# A minibinder on the strand surface of CheW

The binder covered a surface of the chemotaxis protein CheW built mostly from β-strands, with a hydrophobic patch bordered by charged side chains.

Target sequence: MQGTGFDQYIEFGIANEQYAIRIQDIHEIIKLQDITEIPNVLPYVRGVINLRGKIVPVISLRSLFRMEDQSYSKQTRIIVVHHKDEKIGIVVDRVNKVTTFSDIQPPPERVGGNEGHMFTGIGLTQSGLVGILQLDEVLLHEQE

Starting sequence of the 79-residue minibinder: SRRILRQLRREYLAAGMSEDEFRELERAFRRARRAYRRGDEREFLRFAGQFLSVIIRFWNRNEDDELDKISYRVELFVQ

Modelled complex:
């Protein structure tokens, strides 16, 4: 069970909600670059980016979480995670900080309007709740 | 490697990172690399997190579009 005092997370925001991914799952964090759209792919797949000659698919958590689309900003980042043998980019509105959680609760049945199985836990902080993503569920979003 | 750090220093200071911020980043980088070579995953992640924290704080205090050269990449530590 990760989530003790030595596990570190990247906290990031989408709209008014905060989420987190373990640092060990992160390959790279970059500023937004042009995303080449690919027709007839899964609805939450925005397209691909070229990372030094490698083609990396990029997904929108806003689309996955059924949030309204929003124009990108100067704070927009792509968090590239390593999942199995592949790299996948995740577009987020902003990256807040590296943090730890002293208190992690099991996710409830729903988190911010999403199924609780999309999360491994809820980090409790003085500034609010942080949804810790279950990457296996987020990146295998084909059952909907 | 010393070449990687010299390149990062030049680019990051030119982007507006202070000398003190870069020293913090440099210390974290060296400690993370040392931990990686020892196979100490826990310490590696701790210091990689410190490295990343400097970058995120720098990003968040700057509104300039010219910060695109400052990034986090795990491969920096395995050279």
């Amino acid at each position: 069970m990760q989530g003790t005092g030595f596990d570190q997370y990247i906290e990031f925001g989408i709209a008014n909600e905060q989420y987190a991914i373990r640092i060990q799952d992160i390959h790279e964090i970059i500023k937004l670059q042009d995303i080449t759209e690919i027709p007839n792919v899964l609805p939450y797949v925005r397209g691909v980016i070229n990372l030094r000659g490698k083609i990396v698919p990029v997904i929108s958590l806003r689309s996955l979480f059924r949030m309204e689309d929003q124009s990108y900003s100067k704070q927009t980042r792509i968090i590239v995670v390593h999942h199995k043998d592949e790299k996948i980019g995740i577009v987020v509105d902003r990256v807040n900080k590296v943090t730890t959680f002293s208190d992690i609760q099991p996710p409830p049945e729903r988190v911010g309007g999403n199924e609780g199985h999309m999360f491994t836990g809820i980090g409790l902080t003085q500034s609010g709740l942080v949804g810790i993503l279950q990457l296996d569920e987020v990146l295998l979003h084909e059952q909907e | 490697s010393r070449r990687i750090l010299r390149q990062l220093r030049r680019e990051y200071l030119a982007a507006g990172m202070s000398e003190d911020e870069f020293r913090e980043l440099e210390r974290a980088f060296r400690r993370a690399r040392r931990a990686y070579r020892r196979g100490d995953e826990r310490e590696f992640l701790r210091f990689a997190g410190q490295f990343l924290s400097v970058i995120i704080r720098f990003w968040n205090r700057n509104e300039d579009d010219e910060l695109d050269k400052i990034s986090y990449r795990v491969e920096l530590f395995v050279q």

All structures were computed, and every statement about binding is a prediction drawn from a modelled interface rather than a measurement.

Initially, the binder's helix 3 laid L52, S53, I56 and W59 across target I10, I29, V95, K97 and V98. The following loop and the start of helix 4 ran along target residues 26–29. Mutations always refer to the binder, and each candidate was compared with the template, the best design up to that point.

## Helix 3 and the hydrophobic patch

R42→E + L52→A + D65→N + R73→P likely made a looser binder than the starting template. A52 only grazed target V98, where leucine had also covered I10 and I29, and P73 gave up arginine's packing on target E28 and R52. Although N65 bonded to target K31, binder residues 72 and 74 lost their backbone hydrogen bonds to I29 and H27. Proline may have distorted this segment, but its effect was not isolated.

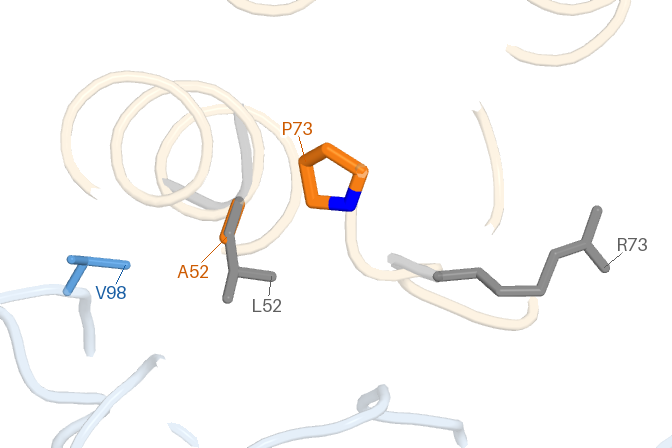
R73→P and L52→A with target V98, the old binder laid onto the new pose (old side chains gray, new ones orange, target residues blue). The close-ups each come from a single predicted structure, whose polar contacts are dashed; a bond that most other predictions lack is treated as absent in the text.

Following R42→L + L45→Y + S53→Y + I56→S, predicted binding was greatly reduced. The model found no reliable placement for the binder. Tyrosines may have crowded target Q24 and V98, while serine offered little to replace isoleucine against V95 and K97.

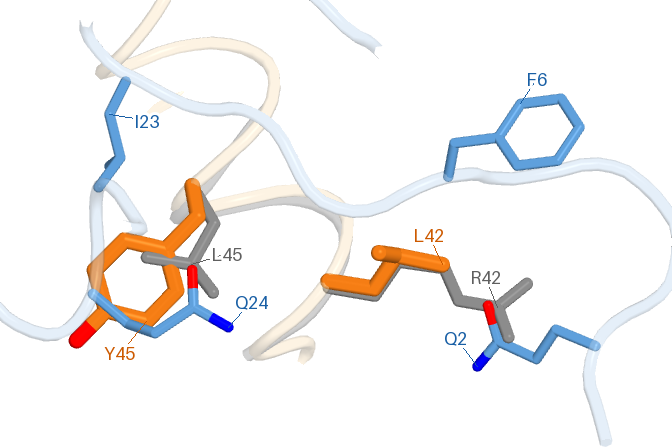
L45→Y and R42→L beside target F6, I23 and Q24.

I56→W alone left the modelled hold on the target far looser. Isoleucine had rested against target V95 and K97, whereas the tryptophan variant could not be docked with confidence. The site probably lacked room for a large, rigid ring.

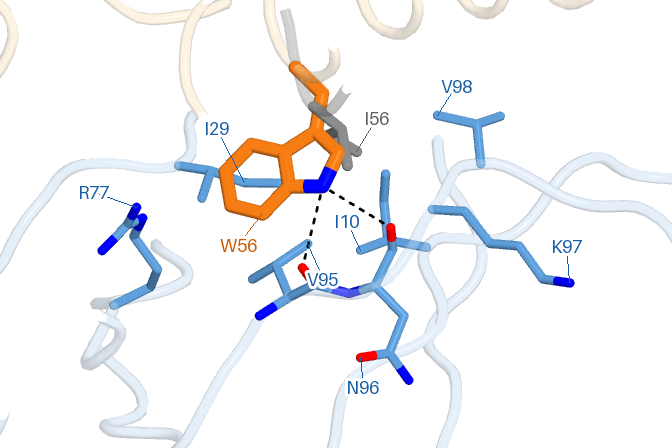
I56→W among target I29, V95, K97 and V98.

## The rim of helix 3 and the loop

For R42→E + E43→A + E63→P + K69→N, the prediction was enhanced binding, and this candidate became the template. Positions 43 and 69 made no lasting target contact before or after, E42 brushed target T4 instead of F6, and P63 lay loosely by K74 and Q75. Binder S53 and V74 even lost packing, so the contacts did not explain the gain.

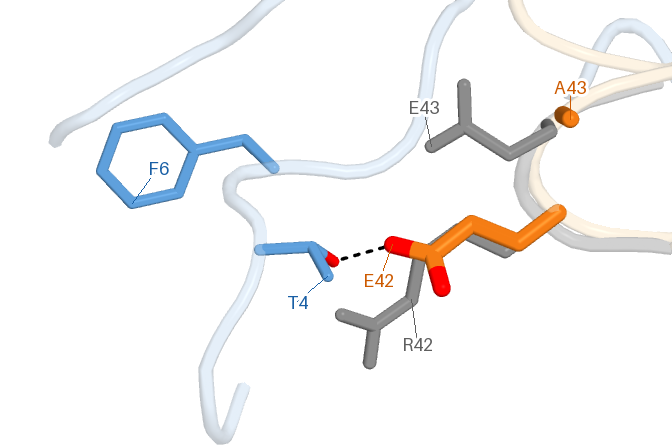
R42→E and E43→A near target T4 and F6.

Incorporating R46→V + G49→N + Y72→M was expected to reduce affinity sharply. No convincing complex emerged. G49 had sat near target Q8, I23 and V98, where a side chain might not fit easily, and methionine replaced the ring that had rested on I26. Either change could have contributed.

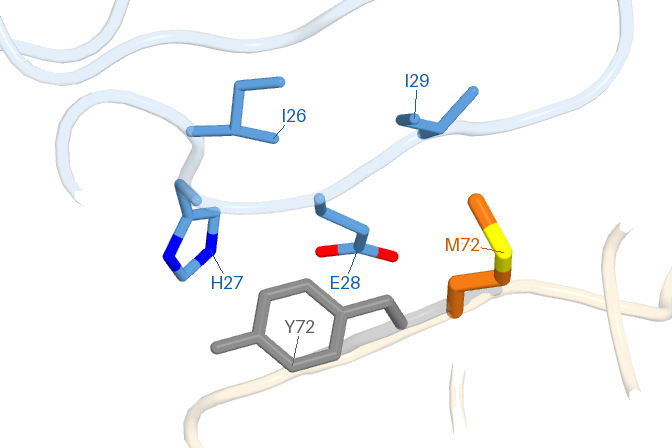
Y72→M beside target I26, H27, E28 and I29.

The candidate E42→R + D68→N + E75→D was classed as neutral for predicted affinity, and the template stayed. R42 had no stable partner, N68 newly bonded to and packed against target K31, and D75 lay lightly against H27 and R52. Added packing by binder Y72 and V74 brought no net benefit.

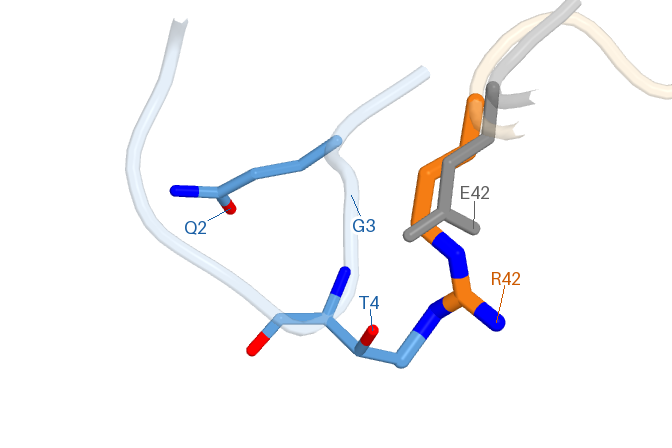
E42→R near target Q2, G3 and T4.

Y72→T likely loosened binding relative to the template. Threonine made a backbone hydrogen bond with target I29 but lost the tyrosine's packing on I26. This suggested that main-chain pairing could not substitute for a side chain large enough to cover that hydrophobic residue.

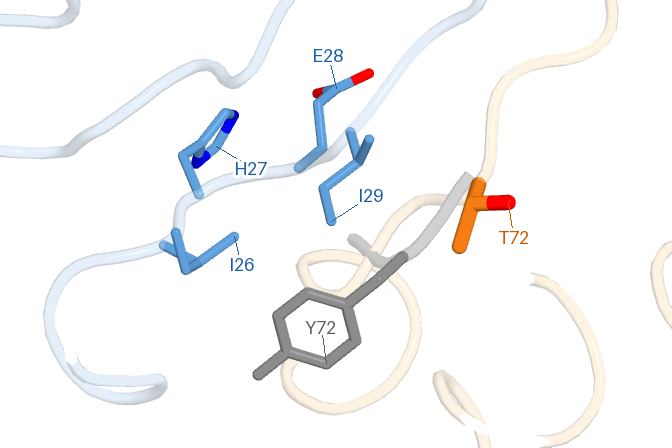
Y72→T along target residues I26 to I29.

After I56→Y + W59→R + L67→F, computed binding fell steeply, and the binder's position became uncertain. Tyrosine, like tryptophan before it, may have overfilled position 56. Arginine also put a positive charge where W59 had packed on target I29 and the positively charged R77.

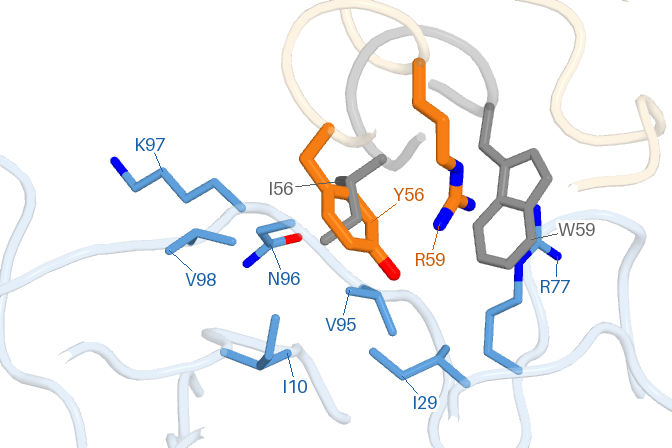
I56→Y and W59→R facing target I29, R77, V95 and K97.

## The loop and the start of helix 4

E42→R + D65→N + I70→V left the predicted hold about as it was, so the template was retained. N65 kept the backbone hydrogen bond to target K31 but lost the salt bridge, while binder D68 formed one instead, possibly compensating. R42 merely skimmed target F6, and position 70 stayed clear of the target.

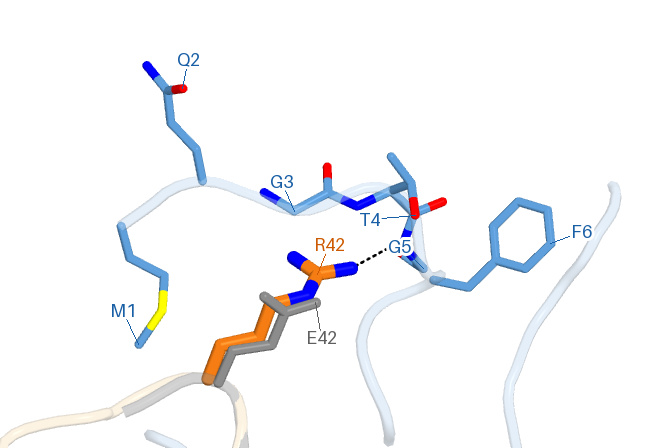
E42→R beside the target's N-terminal residues, including T4 and F6.

With E75→D alone, the model called for enhanced binding, and the mutation entered the template. The shorter acid lay lightly against target R52 as well as H27. Elsewhere, binder E66 gained packing on target K74, D68 a salt bridge with K31, and Y72 packing on I29, although N60 lost its bond to V95. The benefit may therefore have come indirectly, through a better-seated loop.

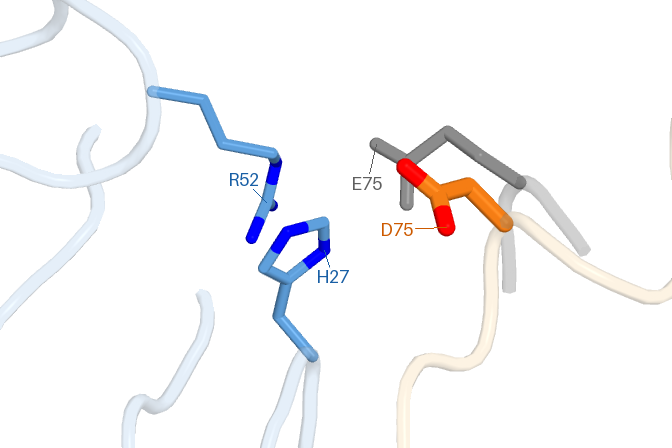
E75→D next to target H27 and R52.

Introducing G49→A + P63→I + Y72→A + D75→N was predicted to cost a great deal of affinity. Contacts were gained, with A49 on target Q8, I63 on K74 and Q75, and N75 bonded to H27 and H82. However, A72 no longer covered target I26 and I29, and binder L52 withdrew from I10 and I29. Gains at the polar rim apparently could not offset lost hydrophobic packing.

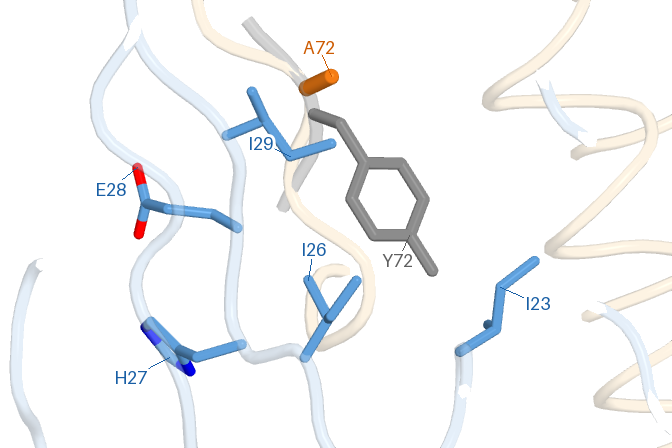
Y72→A beside target I23, I26 and I29.

## The helix and loop around target I29

L52→V + I56→W + N60→E was classified as strongly affinity-reducing in the model. No dependable binding arrangement was found. I56→W had already done this alone, so little could be learned about shortening L52 or replacing N60, whose amide had bonded to the backbone of target N96.

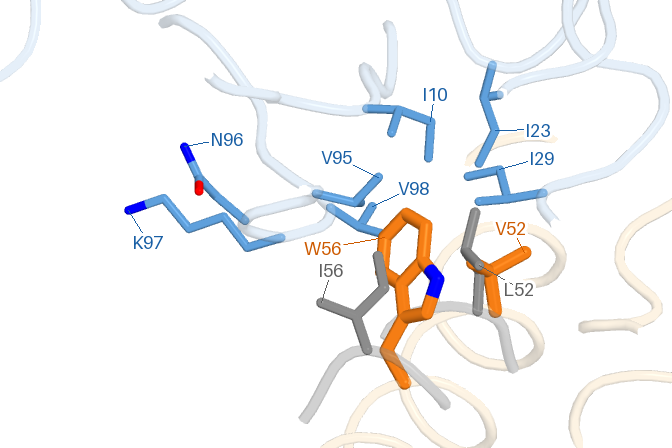
I56→W and L52→V over target I10, I29, V95 and V98.

I56→Q + E66→Q + Y72→M + R73→D likely produced a much looser binder. The modelled complex was too uncertain to read. The mutations put a polar group against target V95, removed the charge paired with K74, took the ring off I26 and I29, and set an acid near E28; their effects could not be separated.

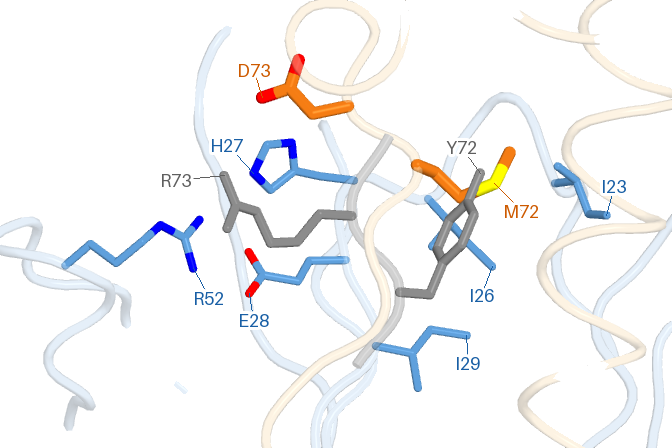
Y72→M and R73→D with target I26, E28, I29 and R52, the variant laid onto the earlier design's pose.

Following L52→A + D68→N + Y72→F, predicted binding was enhanced, and all three were carried into the template. F72 preserved tyrosine's packing on target I26 and I29 and its backbone bond, so the hydroxyl seemed dispensable. N68 hydrogen-bonded to target K31 in place of a salt bridge, while A52 made only glancing contacts. Binder R46, N60 and D75 gained polar links to target Q8, V95 and R52, respectively. No single mutation could be credited, but leucine at 52 was evidently not essential.

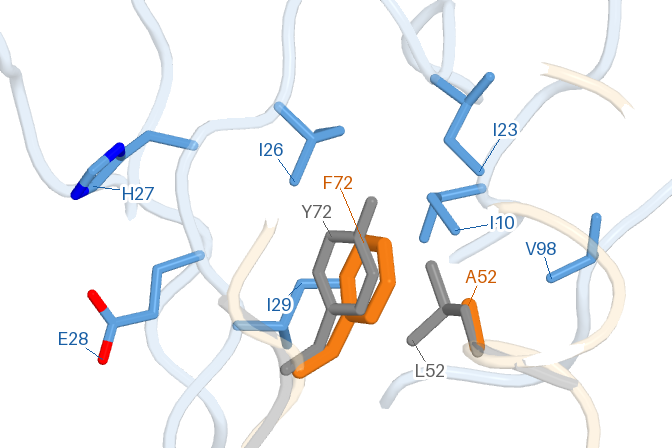
Y72→F and L52→A with target I10, I26, I29 and V98.

## The edge strand and the flanking lysines

E42→R + R46→H + F72→L + R73→P left the computed grip far looser. L72 still reached target I29 but not I26, H46 lost the backbone bond to Q8, and R42 slipped from packing on F6. As with the earlier proline at 73, packing on target E28 and R52 faded and binder V74 lost its backbone bond to H27, again suggesting disturbed strand pairing.

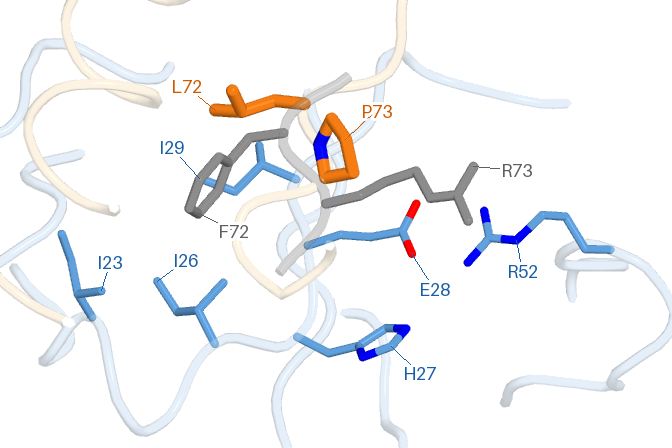
F72→L and R73→P along target I26, H27, E28 and I29.

The prediction for D65→N alone was reduced binding. N65 added a hydrogen bond to target K31, but binder N68 lost its own, and E66 stopped packing on target K74. This mutation had appeared in a neutral candidate while D68 was present, so the loop may have needed at least one acid near K31.

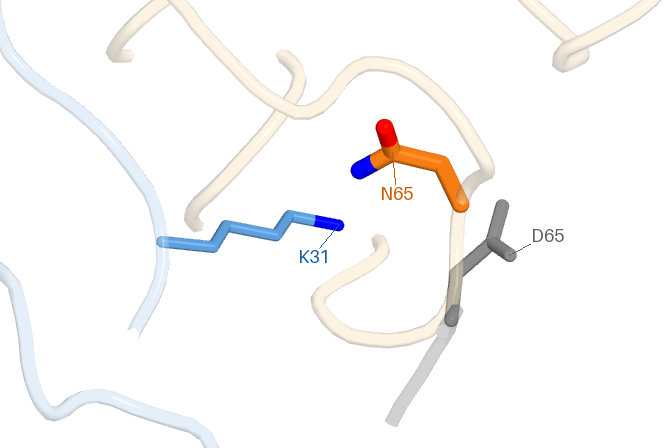
D65→N at target K31, the old binder laid onto the new pose.

Incorporating S53→Y + E66→W + R73→E + V74→S was expected to lower affinity markedly. The binder shifted on the target. Y53 still packed on target V98, but W66 traded the K74 salt bridge for packing on R77. E73 moved from target E28 and R52 to H27, from which S74 detached, and binder W59 came off I29.

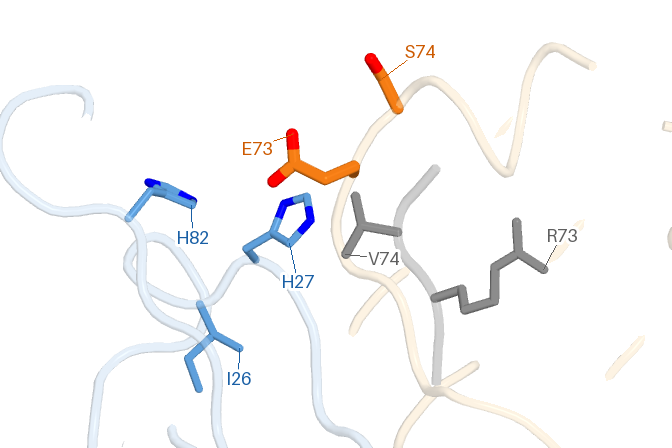
R73→E and V74→S near target I26, H27 and H82, the old binder laid onto the new pose.

## What the CheW surface favored

The best design carried R42→E + E43→A + L52→A + E63→P + D68→N + K69→N + Y72→F + E75→D. It was predicted to bind far better than the start, with a confidently modelled interface.

Final sequence: SRRILRQLRREYLAAGMSEDEFRELERAFRRARRAYRRGDEEAFLRFAGQFASVIIRFWNRNPDDELNNISFRVDLFVQ

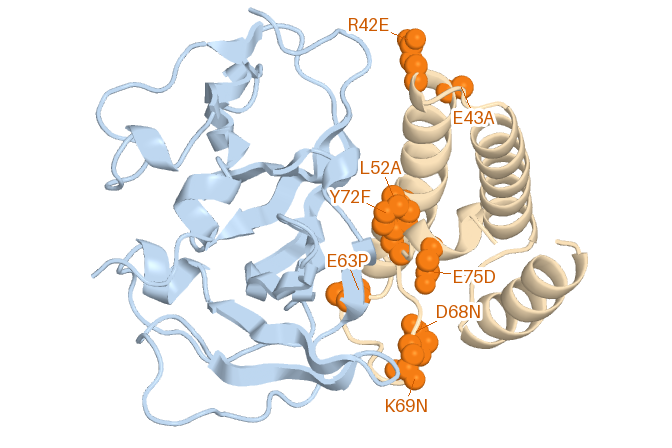
The final complex, with the target pale blue, the binder pale orange and side chains that differ from the start as orange spheres.

On helix 3, the predictions favored a compact hydrophobic residue at 56, isoleucine, against target V95 and K97. The best design also kept W59 over target I29, K31 and R77, N60 bonded to the backbone of V95 and N96, and L45 and R46 anchored at Q8. Small residues at 49, 52 and 53 were compatible with this fit.

Along the edge strand, they favored an aromatic ring at 72 covering target I26 and I29, backbone pairing from binder residues 72 and 74, and aspartate at 75 near target R52. The loop was best left acidic, with D64 and E66 facing target K74, and D65 beside N68 at K31.

The clearest things to avoid were tryptophan at 56, threonine at 72, and neutralizing D65 once 68 was uncharged. Other replacements of I56, other non-aromatic residues at 72 and replacements of R73 also accompanied weaker predicted binding, though only in combination with further mutations.